# Tuning a minibinder against a Tafazzin family protein

The target is a Tafazzin family protein from Spirurina: MSITDEFKFAWPFPKNPNLLNKFLTNFALASAFVFSKLVFAPGVNRINAVNKGTLLDAIKDRTRPLLTVANHRSVCDDPLFWAIFSFREFFSNICNYRYIMAAHDICFKTPLHTWMFSHGRGVPIIRGAGIYQKGVDFCIEKLNENRWVHVFPEGRVTSEPIRIKWGIARMVMECVNPPRILPIWIHRMTDVWPASKPYYPHFGKVLALLILLS

The starting binder is: MSEREEIIEQLRMFRAYLQRLLDAFRAYAAANPEDFAPHNRPNIERLEEFIREVDRQIAAYENQ

A model of the two together, with the target as the first chain:
């Protein structure tokens, strides 16, 4: 089977979303955020972010695209690490909440998965199909709308260093307005939600840490 | 491994991550000189600055 033959479902993002689509998207995003807050509720786990203000300033700046780039340590790093936001911070910015690249063969297996992950702004990516594919083109389109795209440049969940895929360079270099690149380092998220089976969060009172640079 | 040593290890891993991003951007820019517009140069410079900041933090922890 050629790599290009695996991407055979209808593209899930309408050109002109109607009010129902916008509502379902906000509902999916808010549901994921509330779930993440529960994983980091008092007595369950803790999360902290060094230089969180840098990220908040970048999200609020609507004059240029935002490209956040993080290591991928857990199956649910996104949305879990967005629990660093207060409810006010999240809901003030929900209309511009990030798009994230998501493996089509994991997240878009069925019409239900496609519906769920597309409303969570997951962009289907065919792993191994290279950097010239519809999912990457869509992310460039959103960056050119001054939107927020989040990537894990390793292209998979890993605890080991791997070669950075050229897809992120393509996105940055092909934007009309240069995106703000904001690197994020995630530590101890695997202790909250392991990268292996069984895939569920722990009540380990773990302090997960995000490190941003000022 | 002590907490200090763990933080230093994580900062070294973050540095390696930033360096791989920078190397990818430089390689892409070299392969596509007409597409590397002047407005994309600040992103390369920002990554270089991030690496210097991580190096400063590592040095600070090593002096404790």
């Amino acid at each position: 089977m050629s790599i290009t033959d695996e991407f055979k479902f209808a593209w899930p993002f309408p050109k002109n979303p109607n009010l129902l689509n916008k509502f379902l998207t906000n509902f999916a995003l808010a549901s994921a955020f509330v779930f993440s807050k529960l994983v980091f509720a008092p007595g369950v786990n803790r999360i902290n972010a060094v230089n969180k203000g840098t990220l908040l300033d970048a999200i609020k700046d609507r004059t240029r695209p935002l490209l956040t780039v993080a290591n991928h340590r857990s199956v649910c790093d996104d949305p879990l690490f967005w629990a660093i936001f207060s409810f006010r911070e999240f809901f003030s910015n929900i209309c511009n909440y990030r798009y994230i690249m998501a493996a089509h063969d994991i997240c878009f297996k069925t019409p239900l998965h496609t519906w769920m992950f597309s409303h969570g702004r997951g962009v289907p990516i065919i792993r191994g199909a290279g950097i010239y594919q519809k999912g990457v083109d869509f992310c460039i389109e959103k960056l050119n709308e001054n939107r927020w795209v989040h990537v894990f440049p390793e292209g998979r969940v890993t605890s080991e260093p791997i070669r950075i895929k050229w897809g992120i360079a393509r996105m940055v270099m092909e934007c009309v307005n240069p995106p703000r690149i904001l690197p994020i380092w995630i530590h101890r998220m695997t202790d909250v939600w392991p990268a292996s089976k069984p895939y569920y969060p722990h009540f380990g009172k773990v302090l997960a840490l995000l490190i941003l640079l000022s | 491994m002590s907490e200090r040593e763990e933080i230093i290890e994580q900062l070294r891993m973050f540095r390696a991550y930033l360096q791989r991003l920078l190397d990818a951007f430089r390689a892409y820019a070299a392969a596509n000189p007409e597409d590397f517009a002047p407005h994309n140069r600040p992103n390369i410079e920002r990554l270089e600055e991030f690496i210097r900041e991580v190096d400063r933090q590592i040095a600070a922890y090593e002096n404790q």

All structures and outcomes here are computed predictions, and none has been checked by experiment.

## Step 1: Q10E and F25Q

The binder's Gln10 hydrogen-bonds to target Trp185 and His187, while its Phe25 rests on target Ile168, Ala169, Val172 and Ile181. What happens when they become glutamate and glutamine?

The pair is predicted to destabilize the complex severely. The binder shifts, its Glu10 forms a salt bridge with target Arg73, and its Glu6 leaves target His187 and Arg188. Binder Gln25 covers less of the hydrophobic patch, probably a poor setting for an amide, though either mutation could be responsible.

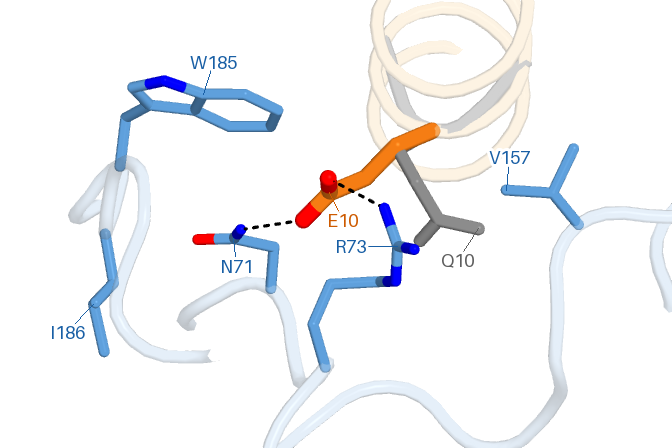
Q10E near target Asn71, Arg73 and Trp185, with the old binder laid onto the new pose (old side chain gray, new orange, target residues blue). In every panel, a dashed line is a polar contact in that particular model; some don't hold up in repeat predictions, and the text doesn't count them.

## Step 2: Q10R and N40D

Can arginine replace binder Gln10 beside target Trp185 and His187, while aspartate replaces binder Asn40, which grazes target Val172, Met173 and Pro178?

Strong destabilization is predicted. The variant finds no reliable binding position, so there are no contacts to show which new charge causes the trouble.

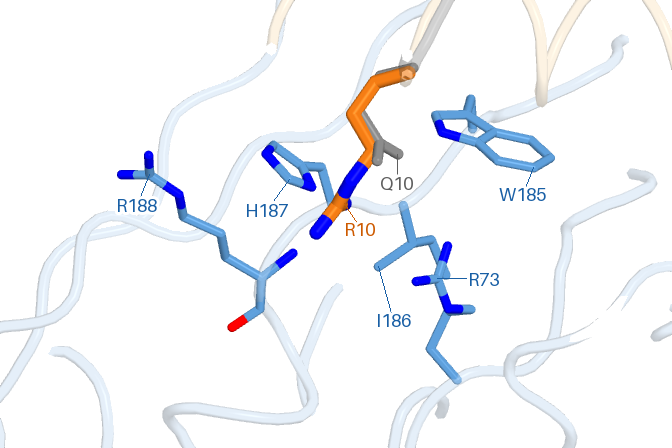
Q10R, with the variant laid onto the earlier design's pose, near target Arg73, Trp185, His187 and Arg188.

## Step 3: E6K and A29Q

Binder Glu6 hydrogen-bonds to target His187 and pairs with target Arg188, whereas binder Ala29 has no steady partner. How do lysine and glutamine fare in their places?

They are predicted to destabilize the complex greatly, leaving its arrangement uncertain. Lysine may turn attraction to target Arg188 into repulsion, but its effect cannot be separated from that of A29Q.

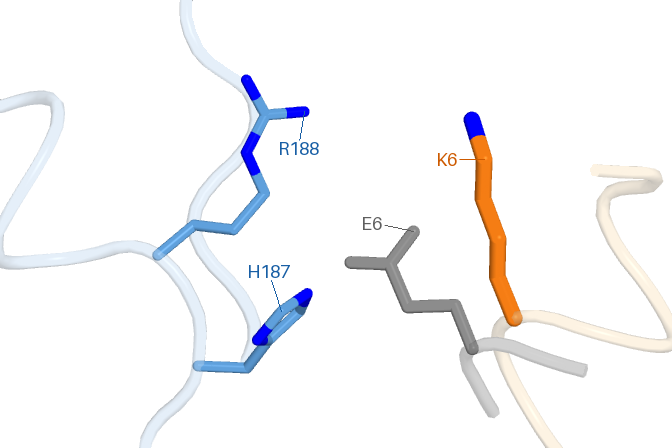
E6K beside target His187 and Arg188.

## Step 4: F25W

What does a larger ring do where binder Phe25 meets target Ile168, Ala169, Val172 and Ile181?

Tryptophan alone is predicted to destabilize the complex sharply. It reaches target Met173 but loses Ile168, and binder Arg46 gives up a hydrogen bond to the backbone of target Ser214. The patch seems to need a particular shape as well as hydrophobicity.

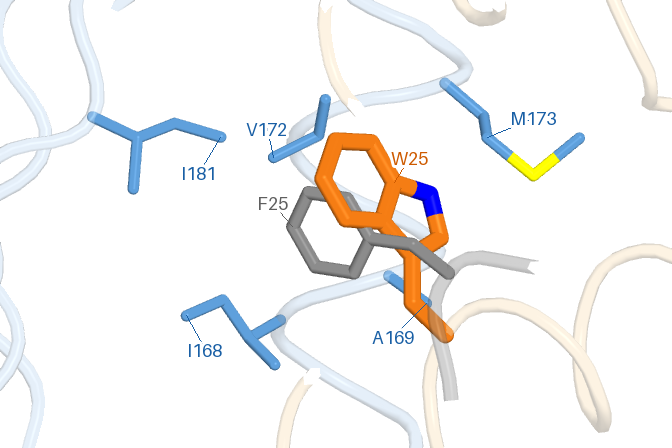
F25W among target Ile168, Ala169, Val172, Met173 and Ile181.

## Step 5: R20Q and F25L

Binder Arg20 only brushes target Pro161, while binder Phe25 spans the patch around target Val172. What if they become glutamine and leucine?

This combination is predicted to destabilize the complex. The binder moves, its Gln20 meets target Lys165, and its Glu6 loses target His187 and Arg188. Binder Leu25 retains only target Val172, suggesting that leucine covers too little surface, although R20Q may contribute too.

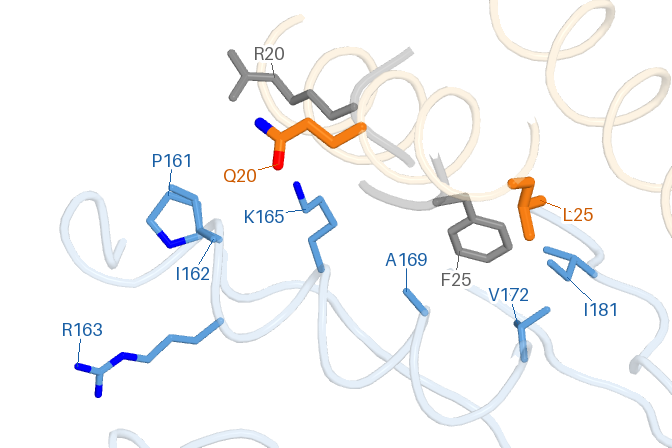
F25L and R20Q with target Pro161, Lys165, Val172 and Ile181.

## Step 6: R20A

How does trimming binder Arg20 to alanine play out, given its light contact with target Pro161?

The prediction is a large destabilization. Binder Ala20 touches target Lys165, while hydrogen bonds from binder Glu6 to target His187 and from binder Gln10 to target Trp185 disappear. Arginine may help position the helix indirectly, but its own contacts do not explain the result.

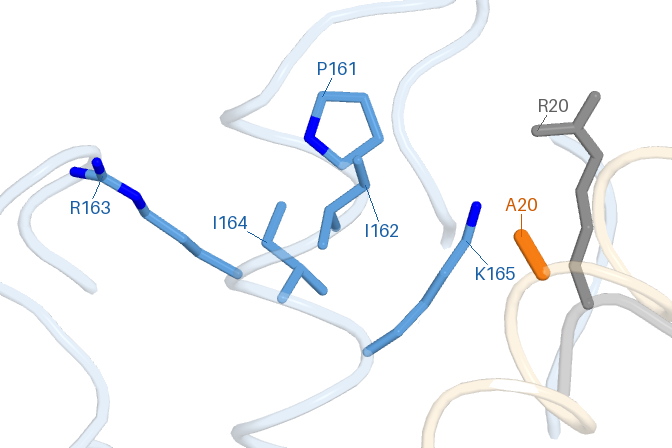
R20A near target Pro161, Arg163 and Lys165.

## Step 7: Q10H and M13S

Binder Gln10 bonds to target Trp185 and His187, and binder Met13 leans on the same tryptophan. Can histidine and serine take over?

Together they are predicted to destabilize the complex heavily, and no dependable docked structure emerges. Histidine may miss glutamine's bonding geometry, and serine offers little nonpolar surface, so both are suspects.

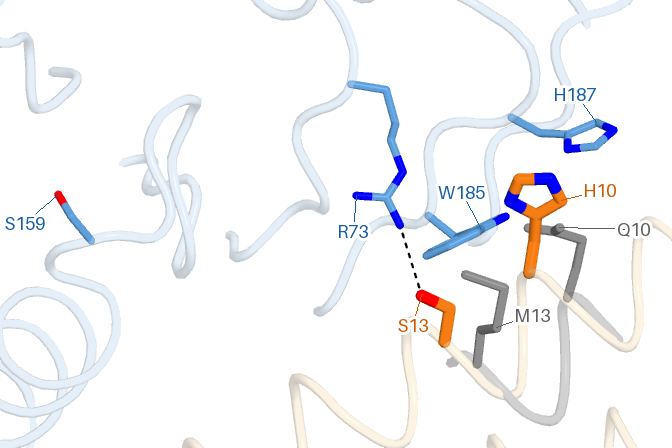
Q10H and M13S with target Arg73, Trp185 and His187.

## Step 8: F50Y

Binder Phe50 lies against target Pro183 and Leu213. What comes of adding a hydroxyl to its ring?

The mutation is predicted to stabilize the complex, and this variant becomes the running best. Binder Tyr50 keeps those contacts and hydrogen-bonds to the backbone of target Ile181. Binder Asn40 also gains a bond to the backbone of target Met173. Tyrosine probably helps by satisfying a backbone polar group without sacrificing ring packing.

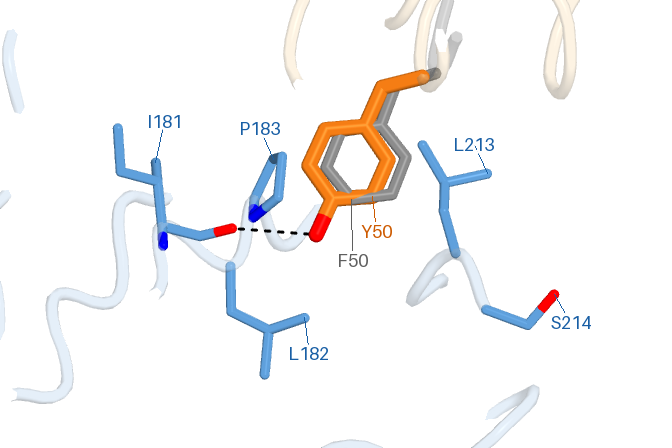
F50Y beside target Ile181, Pro183 and Leu213.

## Step 9: A29V and N40I

In the running best, binder Ala29 skims target Met173, and binder Asn40 touches that methionine and bonds to its backbone. Do valine and isoleucine suit these spots?

The pair is predicted to destabilize the complex. Binder Val29 makes no lasting contact, while binder Ile40 sits against target Val172 and Met173 without the hydrogen bond. Binder Tyr28 also loses target Arg170. Both newcomers branch close to the backbone, which helices tend to dislike, and that may be the cost.

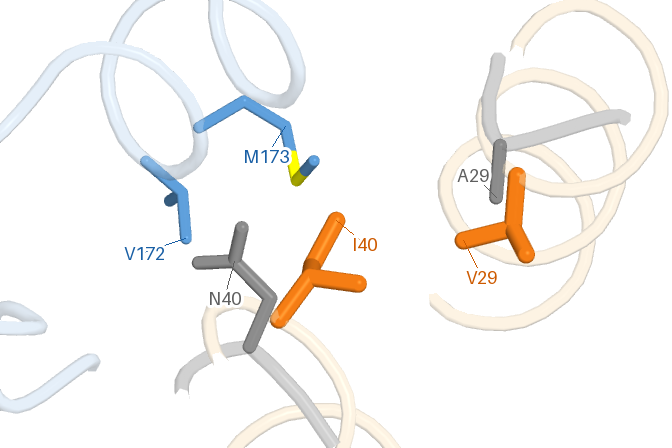
N40I and A29V near target Val172 and Met173.

## Step 10: E6Q and Y50R

Binder Glu6 engages target His187 and Arg188, and binder Tyr50 engages target Ile181, Pro183 and Leu213. What follows from swapping in glutamine and arginine?

A steep loss of complex stability is predicted, with no trustworthy placement of the binder. Neutral glutamine cannot form a salt bridge, and arginine brings charge to a largely nonpolar site. Either might account for the loss.

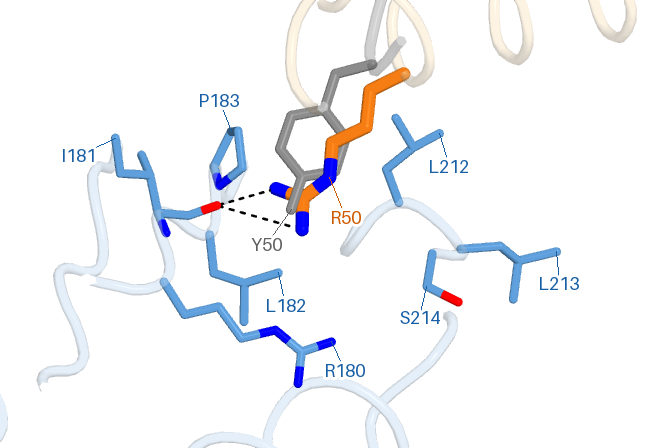
Y50R with target Arg180, Ile181, Pro183 and Leu213.

## Step 11: Y17M and N40G

Binder Tyr17 bonds to the backbone of target Ala70 and touches target Asn71, Pro153 and Trp185. Binder Asn40 bonds to the backbone of target Met173. How do methionine and glycine compare?

They are predicted to stabilize the complex, and both join F50Y in the running best. Binder Met17 nestles against target Ala70, Asn71 and Trp185, binder Gly40 hardly reaches target Met173, and binder Leu21 gains target Lys165 and Ile168. Flexible methionine may let the helix settle well enough to outweigh the lost hydrogen bonds, but neither mutation is tested alone.

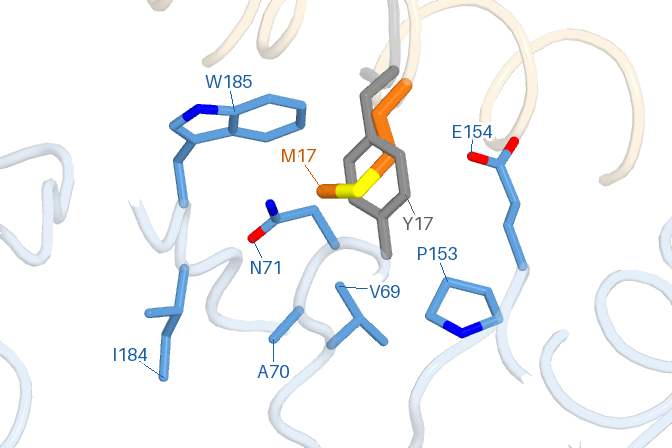
Y17M among target Ala70, Asn71, Pro153 and Trp185.

## Step 12: F25M and Y28S

Binder Phe25 covers the patch around target Val172, and binder Tyr28 contacts target Ile131, Trp166, Ala169, Arg170 and Met173. What if methionine and serine replace these rings?

The change is predicted to destabilize the complex drastically, and the binder can no longer be placed with confidence. Removing neighboring aromatic rings probably strips away much of the buried surface, though each one's share is unknown.

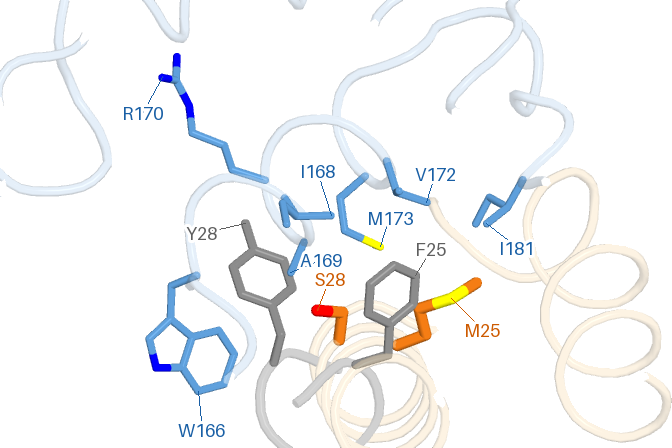
F25M and Y28S with target Trp166, Ala169, Val172 and Met173.

## Step 13: G40M

Binder Gly40 is only just in reach of target Met173. Does a long nonpolar side chain make a difference here?

Predicted stability stays about the same, so the running best keeps glycine. Binder Met40 contacts target Val172 and Met173, and binder Arg46 and Glu53 gain hydrogen bonds to target Ser214, while binder Ala31 loses target Trp166. There appears to be room here, but no clear reward for filling it.

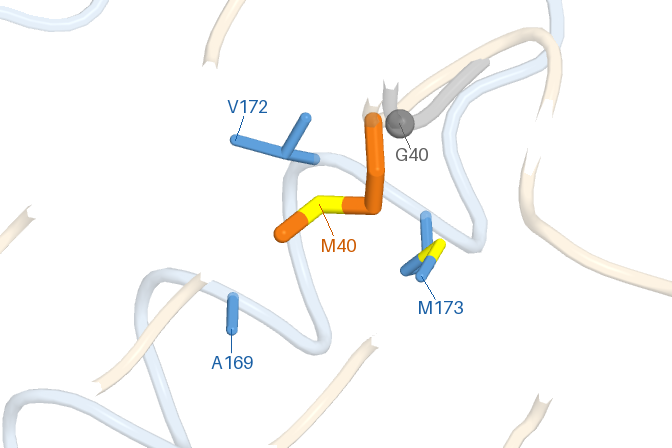
G40M near target Ala169, Val172 and Met173.

## Step 14: M13E and L18N

Binder Met13 rests on target Trp185, and binder Leu18 on target Pro183. Can polar glutamate and asparagine serve instead?

These mutations are predicted to destabilize the complex strongly. Both contacts persist, and binder Glu13 even adds a salt bridge to target Arg73, but binder Met17 loses target Ala70. The likely penalty is pulling polar groups out of water and pressing them against nonpolar rings.

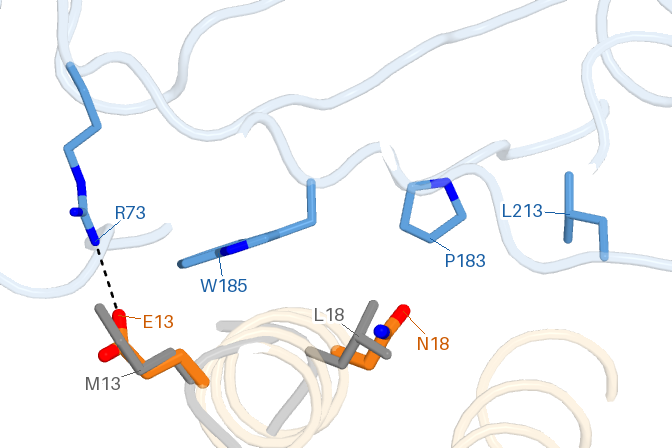
M13E and L18N with target Arg73, Pro183 and Trp185.

## Step 15: N32P

Asn32, in the loop between the binder's helices, lightly touches target Trp166. What does a rigid proline do there?

Proline is predicted to destabilize the complex. It has no steady target contact, and neighboring binder Ala31 loses target Trp166, although binder Asn43 gains a bond to the backbone of target Pro179. The constrained backbone may reshape the turn unfavorably.

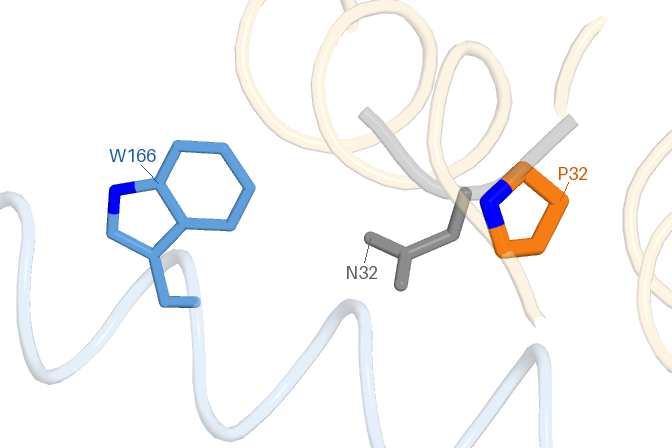
N32P near target Trp166.

## Step 16: A24G

Binder Ala24 sits against target Lys165. How much does its methyl group matter?

Removing it is predicted to leave the complex about as stable as before, and alanine stays. Binder Gly24 makes only glancing contact with target Ile162, Lys165 and Trp166, so the methyl seems to contribute little.

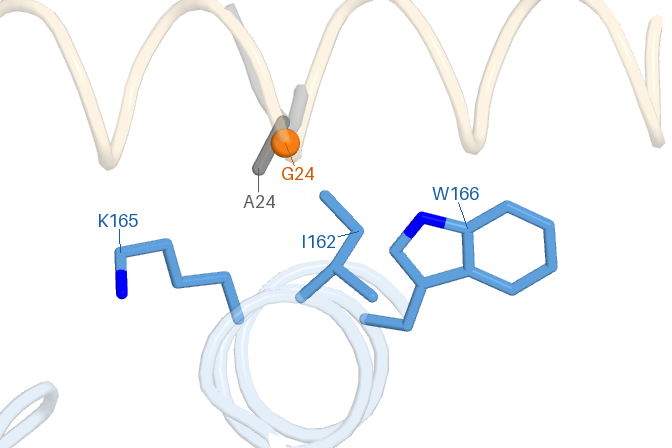
A24G beside target Ile162, Lys165 and Trp166.

## Step 17: D35K and R46Q

Binder Asp35 grazes target Met173, and binder Arg46 lies near another positive charge, target Arg180. What happens with lysine and glutamine in their places?

The pair is predicted to stabilize the complex, and both enter the running best. Binder Lys35 has no steady partner, while binder Gln46 hydrogen-bonds to the backbone of target Pro179 and Ile181. Binder Phe14 trades target Leu213 for Leu210 and Leu212. Replacing repulsion with hydrogen bonds is a plausible explanation, though D35K may contribute indirectly.

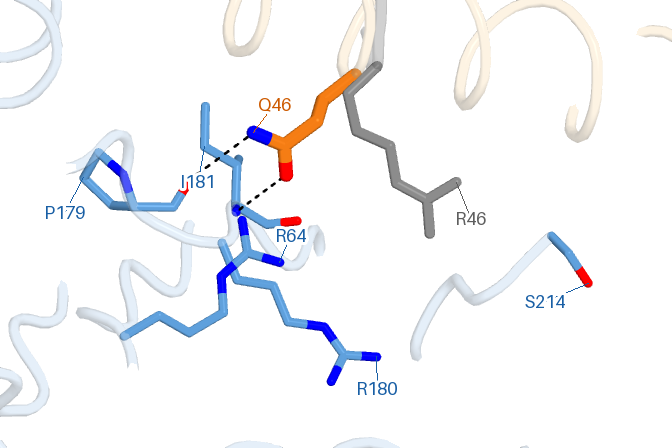
R46Q with target Pro179, Arg180 and Ile181.

## The design with Y17M, D35K, N40G, R46Q and F50Y

The overall best carries these five mutations, which together are predicted to stabilize the complex greatly relative to the start, with a confidently modelled interface.

Its sequence is: MSEREEIIEQLRMFRAMLQRLLDAFRAYAAANPEKFAPHGRPNIEQLEEYIREVDRQIAAYENQ

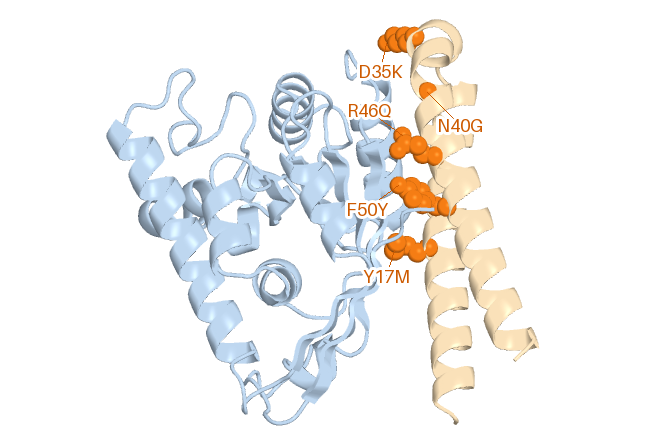
The whole final complex, with the target pale blue, the binder pale orange and side chains that differ from the start as orange spheres.

## What this target wants from a binder

The predictions favor a largely hydrophobic face on the binder's first helix. Its Phe25 and Tyr28 cover the target helix around Ala169 and Met173, with phenylalanine preferred over tryptophan at position 25. Binder Met13, Phe14, Met17 and Leu18 supply nonpolar surface around target Pro183 and Trp185. Beside that face, the predictions favor an acidic binder Glu6 for target Arg188 and the amide of binder Gln10 for target Trp185 and His187. Binder Arg20 is also worth keeping, and in the final model it forms a salt bridge with target Glu154.

On the second helix, the favored side chains reach the target's backbone around Ile181: tyrosine at binder position 50 and glutamine at 46, the latter tested only alongside D35K. Binder position 24 tolerates alanine or glycine, and position 40 glycine or methionine.

The predictions argue against proline at binder position 32. With less certainty, because the mutations come in pairs, they also argue against polar replacements on the hydrophobic face, smaller residues at 25 and 28, and replacing Glu6 or Gln10. A new salt bridge or extra packing does not by itself ensure a more stable predicted complex.